The starting design was a 91-residue helical minibinder modelled against primase, or possibly a single domain of it.

Target sequence: MSNPVFDRFEKKSNLTKSHRRSKTQEREVAKRVGGRLTPASGAREVKGDVRVKRVVRIECKTTKNKSFSVTREMIEKLEMAATLSGEMPVLVVEFNDGAGRKQGELVICPSYVLDDLVEVN

Starting binder: PDEQAVRVLQSILSQIRRSPNLAMHARIYGAIREEFSRAQRRALRDAFRAHPDEIERALRQGGERHGDEYRDQIRELLDELIAWAEAVDND

Modelled complex:
């Protein structure tokens, strides 16, 4: 026999678990690059979950699926926000096993970002 | 701050050298014109004025990489942005 209060608690718990998983990835990326988390309220003006100020703007995605679709519009929105603040746009995609264990991680950027890295060296 | 304007300029120049995507360049320059404050516009003008050789180098390198037609087209787009920045005190 279903209990409406229990059903609401389950739905709320699932949203919290998904939110925590996304936030965990963002914190790990921020720690690794020595960056700072972007406040959630700045989503319109500030695309990108993690910043190293004046260096890089990073959007973080995590998925339990074996694939992740990258669209041109996704990268262009990040590129626009990064350029206006004088930062380089980077997308980080984490693949997990559905139990929170990281199975792989990709860094995706516009090709000019890669070319700049090669020529600086 | 002036430091941020210089970094915006550096991003623009890197994109000019590396990316032949004129439509994206135009969209970025449009967003700058729509979103920059008067102070940011003036700072960008000053950054353009301070780095004429870097601008010309980026245009040359873009042309070497992507062709003369690209260089001519991006020069037009960039000149429009520079003219916009120069006009900051006309309003």

The binder sat on the target mainly through its first two helices. Helix 1 ran from the target's Arg54, met by binder Glu3 and Arg7, to a patch formed by target Tyr112, Asp115, Asp116 and Glu119. Helix 2 and the following loop lay along the target helix spanning Glu76 to Leu84, with binder Ala31, Ile32, Glu35 and Phe36 gathered around that leucine. All structures and outcomes described here were computed, and no affinity was measured. Each variant was compared with the template, meaning the best design up to that point.

## Variant 1: R18Y

Binder Arg18, in helix 1, lay against target Tyr112 and Asp115 and formed salt bridges with Asp116 and Glu119. With tyrosine in its place, the design was predicted to bind more tightly, and it became the template. The ring kept both packing partners and hydrogen-bonded to Glu119, suggesting that a broad, flat surface suited this patch better than charge pairing did.

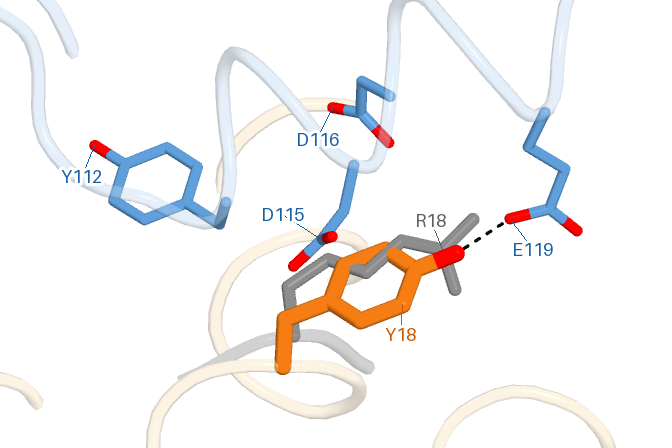
R18Y beside target Tyr112, Asp115, Asp116 and Glu119, with the old side chain in gray, the new in orange and target residues in blue. Throughout, dashed lines are the polar contacts of just the one model drawn; the discussion ignores those that don't recur across predictions.

## Variant 2: M24Y

In binder helix 2, Met24 touched target Glu76, Glu79 and Met80. The tyrosine variant was expected to be a weaker binder and was set aside. It gained a hydrogen bond to Glu79 but left Met80, while binder Ile28 lost contact with Glu79. The large ring may have fitted poorly between the helices.

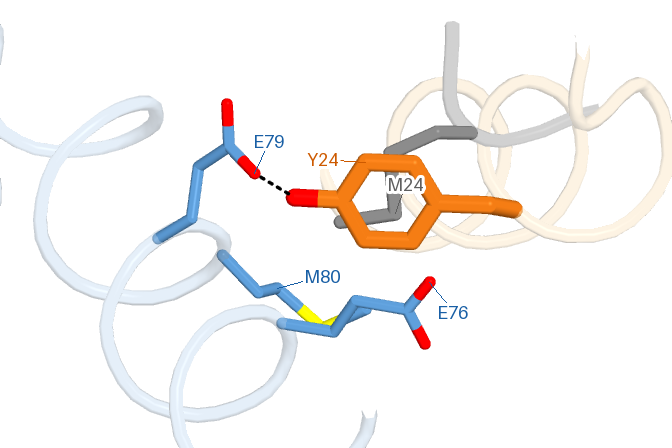
M24Y with target Glu76, Glu79 and Met80.

## Variant 3: F36V

Valine replaced binder Phe36, which rested on target Leu84 from the loop after helix 2. This was predicted to destabilize the complex severely, so phenylalanine stayed. The variant could not be placed reliably on the target. A plausible reading is that valine was too short to complete the hydrophobic cover over Leu84.

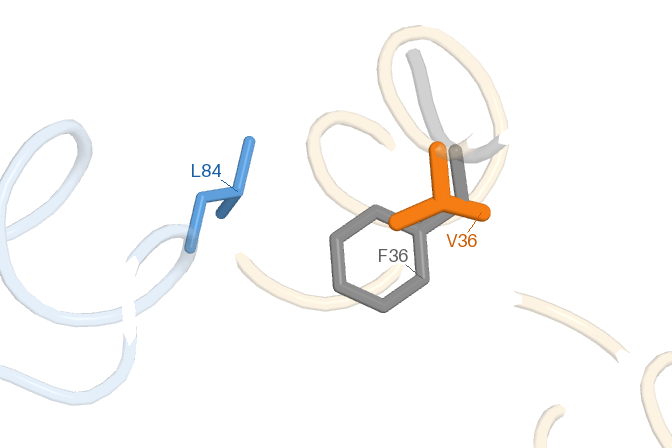
F36V overlaid on the template's pose, next to target Leu84.

## Variant 4: M24H

This mutation put histidine where binder Met24 had contacted target Glu76, Glu79 and Met80. It was predicted to be neutral and was not kept. Histidine touched Glu76 and hydrogen-bonded to Glu79, while several contacts came and went elsewhere. Its ring, smaller than tyrosine's, was perhaps easier to accommodate.

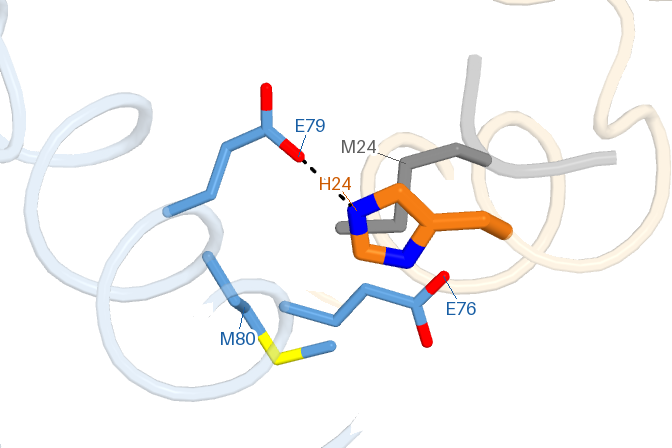
M24H beside target Glu76, Glu79 and Met80.

## Variant 5: M24I

The same methionine, lying across target Glu76, Glu79 and Met80, was changed to isoleucine. Weaker binding was predicted, and Met24 remained. Isoleucine reached only Glu76, although binder Ile28 picked up Met80. All three replacements lost direct contact with Met80, so that alone could not explain their order. Isoleucine may have suffered from also giving up Glu79.

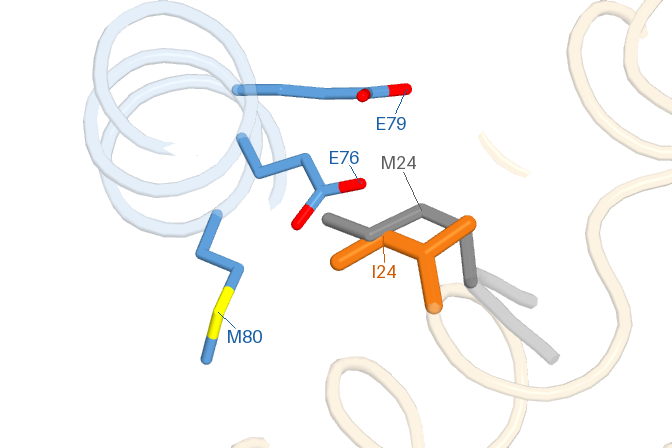
M24I and target Glu76, Glu79 and Met80.

## Variant 6: V8I

Binder Val8, in helix 1, only grazed the target stretch from Thr83 to Gly86. The isoleucine variant was expected to bind about as well, leaving the template unchanged. The longer side chain reached target Leu84 as binder Glu35 lost it, so gain and loss may have cancelled.

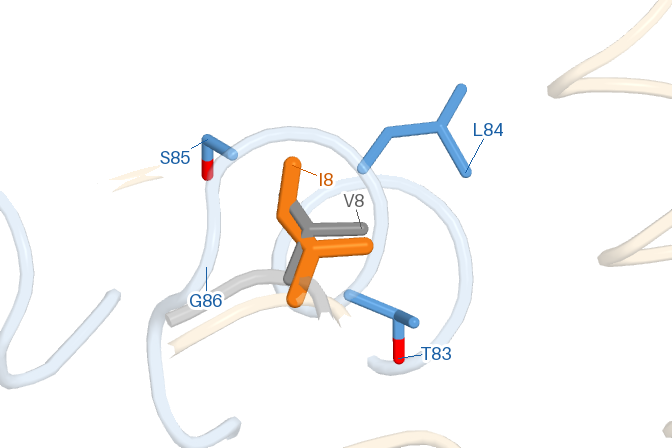
V8I near target Thr83, Leu84, Ser85 and Gly86.

## Variant 7: R7W

Arg7 of binder helix 1 leaned on target Arg54 and Gly86 and hydrogen-bonded to the Arg54 backbone. Tryptophan made little difference to predicted binding and was not adopted. It covered the same residues without the hydrogen bond, which suggested that lying over these target loops mattered more than that bond.

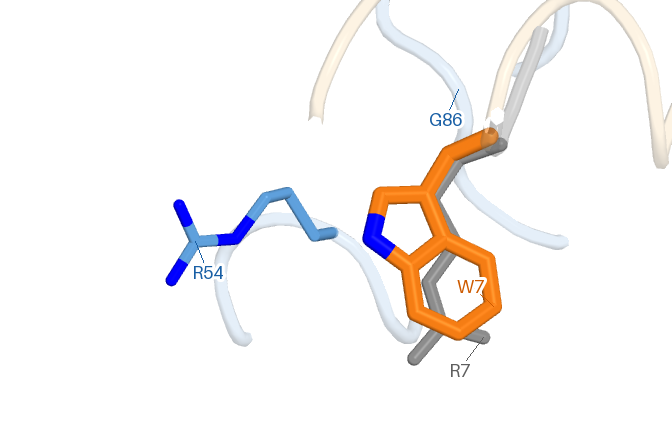
R7W with target Arg54 and Gly86.

## Variant 8: D79E

The binder's Asp79, in helix 5, had no lasting contact with the target. Lengthening it to glutamate was predicted to be neutral, and the template stood. Glutamate found no steady partner either, as might be expected of a conservative change away from the interface.

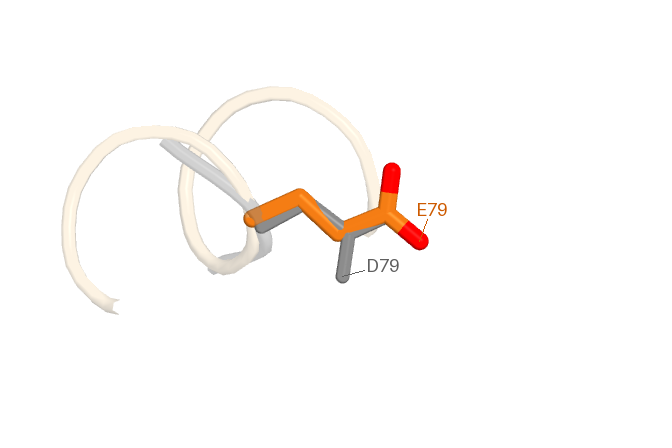
D79E, with no target residue near enough to draw.

## Variant 9: E35P

Binder Glu35, at the end of helix 2, touched target Leu84 and sat near the like-charged target Glu45. Proline here was predicted to be deleterious and was dropped. It removed the charge but hardly reached Leu84. Lost packing, or proline's disturbance of the helical backbone, probably outweighed any relief from repulsion.

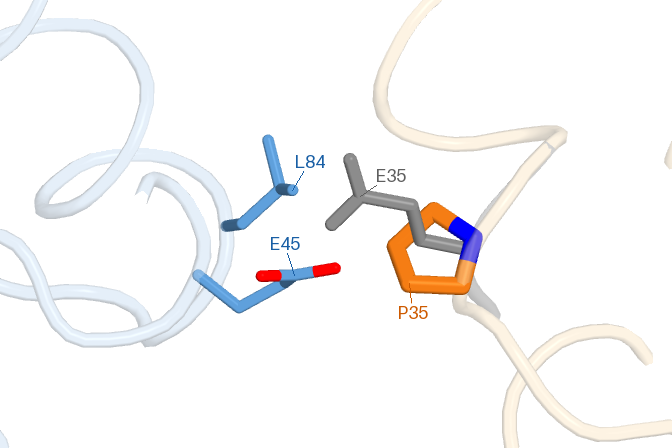
E35P with target Glu45 and Leu84.

## Variant 10: Y18K

Lysine replaced binder Tyr18, which contacted target Tyr112 and Asp115 and hydrogen-bonded to Glu119. The variant was expected to be a far weaker binder, and tyrosine was retained. No dependable bound arrangement emerged, so lysine's contacts were unknown. Positive charge alone seemed insufficient at this acidic patch, perhaps because lysine lacks the flat group that tyrosine and arginine each carry.

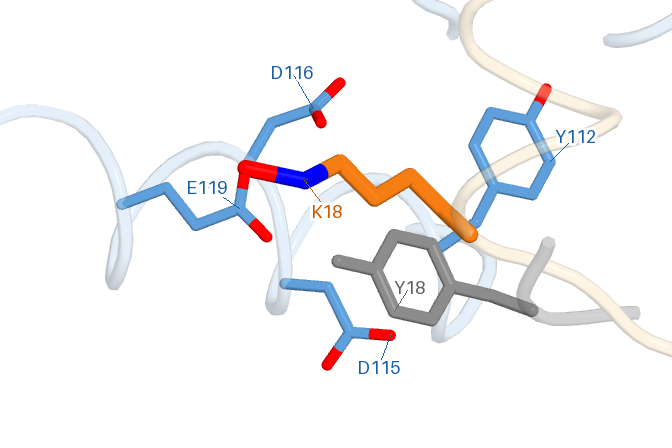
Y18K with target Tyr112, Asp115, Asp116 and Glu119.

## Variant 11: I28K

Ile28, in binder helix 2, sat against target Glu79 and Thr83. Lysine was predicted to destabilize the complex and was not carried forward. It formed a salt bridge with Glu79 and touched Met80 and Thr83, but binder Ser14 and Tyr18 lost their hydrogen bonds to the target. The cost of partly burying a charge may have exceeded what the salt bridge returned.

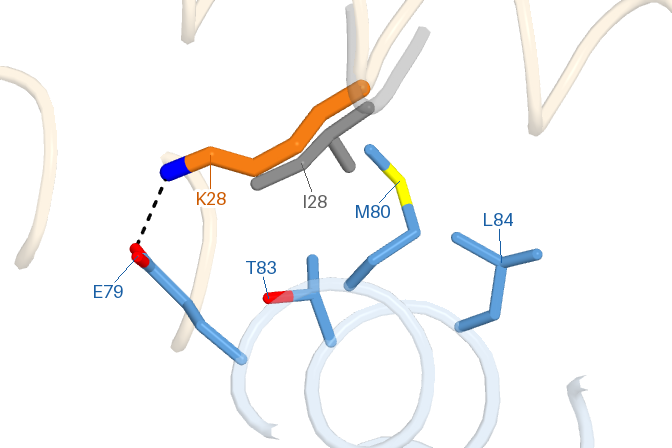
I28K among target Glu79, Met80, Thr83 and Leu84.

## Variant 12: Y18L

Binder Tyr18, with its ring on target Tyr112 and Asp115 and its hydrogen bond to Glu119, was mutated to leucine. This design was predicted to bind more weakly, so Tyr18 stayed. Leucine kept both packing partners but not the hydrogen bond. Hydrophobic contact apparently supplied only part of what the longer aromatic side chain offered.

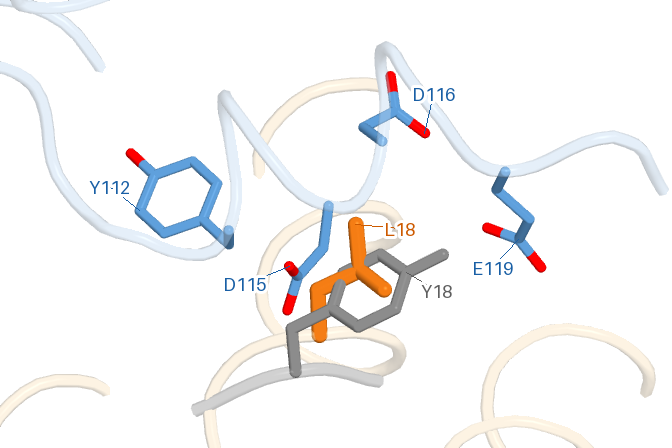
Y18L beside target Tyr112, Asp115, Asp116 and Glu119.

## Variant 13: S14I

Ser14 in binder helix 1 hydrogen-bonded to target Asp116. Isoleucine was predicted to be beneficial, and the template became R18Y+S14I. The new side chain lay against Asp116, although binder Arg7 lost its bond to the target Arg54 backbone. Filling space here was probably worth more than a serine hydrogen bond, for which water competes.

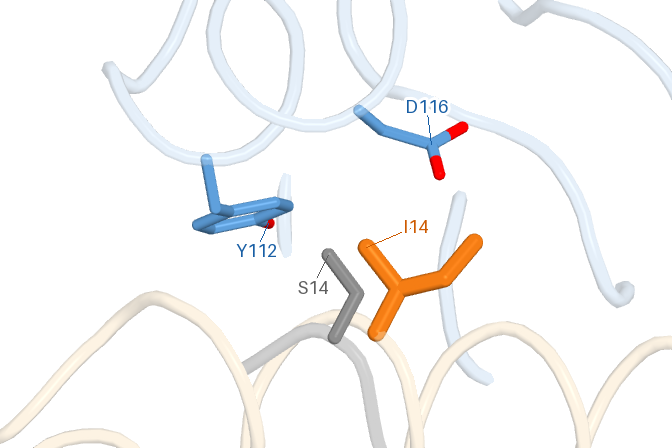
S14I with target Tyr112 and Asp116.

## Variant 14: Q15S

Binder Gln15, also in helix 1, hydrogen-bonded to target Thr83 and Tyr112 and rested against the latter. Shortening it to serine was predicted to weaken binding greatly, and glutamine was kept. Serine only brushed target Glu79 and Tyr112, and a new contact between binder Ser11 and Thr83 did not compensate. Glutamine's reach was likely needed to bridge the two target helices.

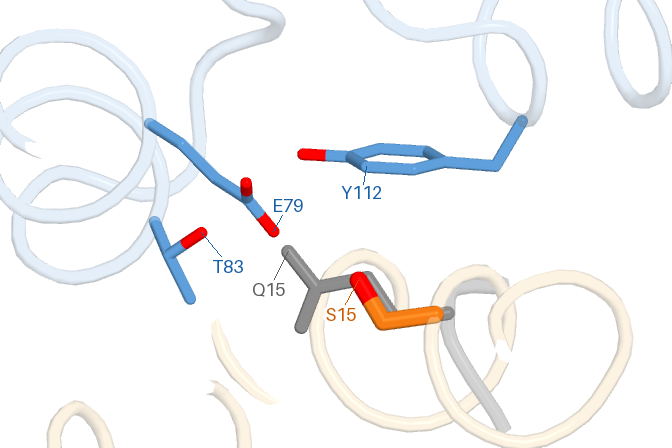
Q15S near target Glu79, Thr83 and Tyr112.

## Variant 15: I14L

Binder Ile14, in contact with target Asp116, was exchanged for leucine. Predicted binding was essentially unchanged, so isoleucine remained. Leucine touched target Met88, Tyr112 and Asp116, and binder Arg17 paired with target Glu119, while binder Tyr18 lost a contact with Asp116. The added contacts brought no clear benefit, suggesting that either aliphatic side chain filled the space adequately.

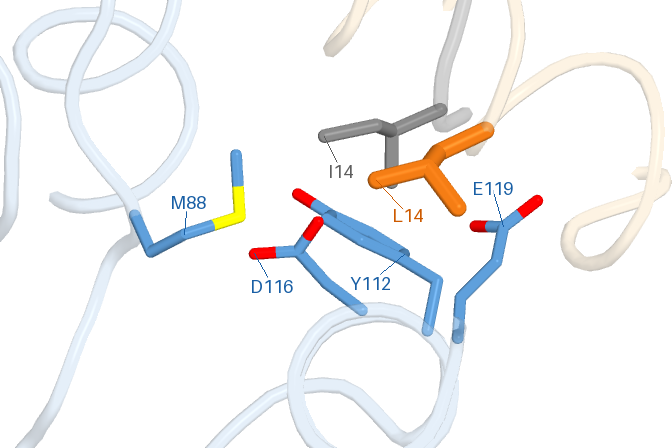
I14L with target Met88, Tyr112, Asp116 and Glu119.

## Variant 16: S11V

Ser11 of binder helix 1 made only glancing contact with target Thr83, Gly86, Glu87 and Met88. Valine was predicted to stabilize the complex and joined the template. It settled against Thr83, Gly86 and Glu87. Binder Glu3 also gained a salt bridge to target Arg54, and binder Arg7 bonded to the backbones of Arg54 and Gly86. Valine probably filled a gap and steadied this end of the helix.

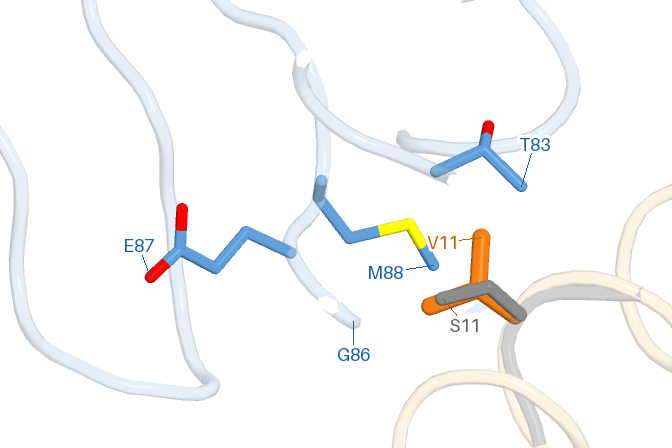
S11V beside target Thr83, Gly86, Glu87 and Met88.

## The resulting design and the target's preferences

The best design overall was S11V+S14I+R18Y. It had a confidently modelled interface and was predicted to bind far more tightly than the start.

Final binder: PDEQAVRVLQVILIQIRYSPNLAMHARIYGAIREEFSRAQRRALRDAFRAHPDEIERALRQGGERHGDEYRDQIRELLDELIAWAEAVDND

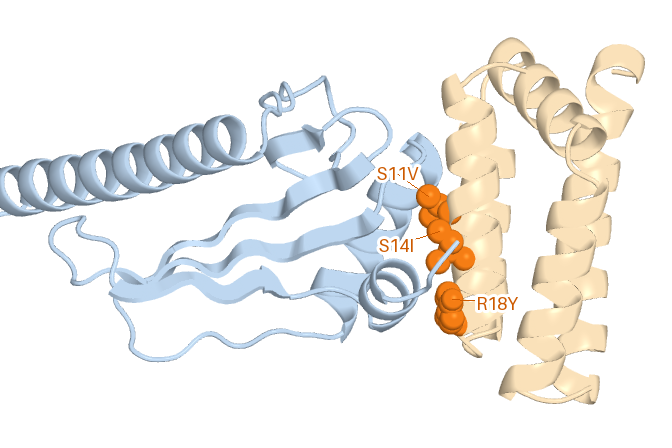
The final complex, with the target in pale blue, the binder in pale orange and the side chains of S11V+S14I+R18Y as orange spheres.

The predictions favored a well-filled face on binder helix 1: valine at 11 against the target's Gly86 loop, isoleucine or leucine at 14, and tyrosine at 18 over target Tyr112. Amid these, they favored keeping the polar Gln15, long enough to bond to both target Thr83 and Tyr112. Along binder helix 2 and its loop, they preferred methionine or histidine at 24, isoleucine over lysine at 28, and the large ring of Phe36 on target Leu84. Binder positions 7, 8 and 79 each tolerated the one mutation tried.

The largest predicted losses came from shortening binder Gln15 or Phe36 and from lysine at 18. Leucine at 18, tyrosine or isoleucine at 24 and proline at 35 were also disfavored. Although much of this target site is acidic, neither lysine helped, and every predicted gain came from an uncharged side chain that packed against it.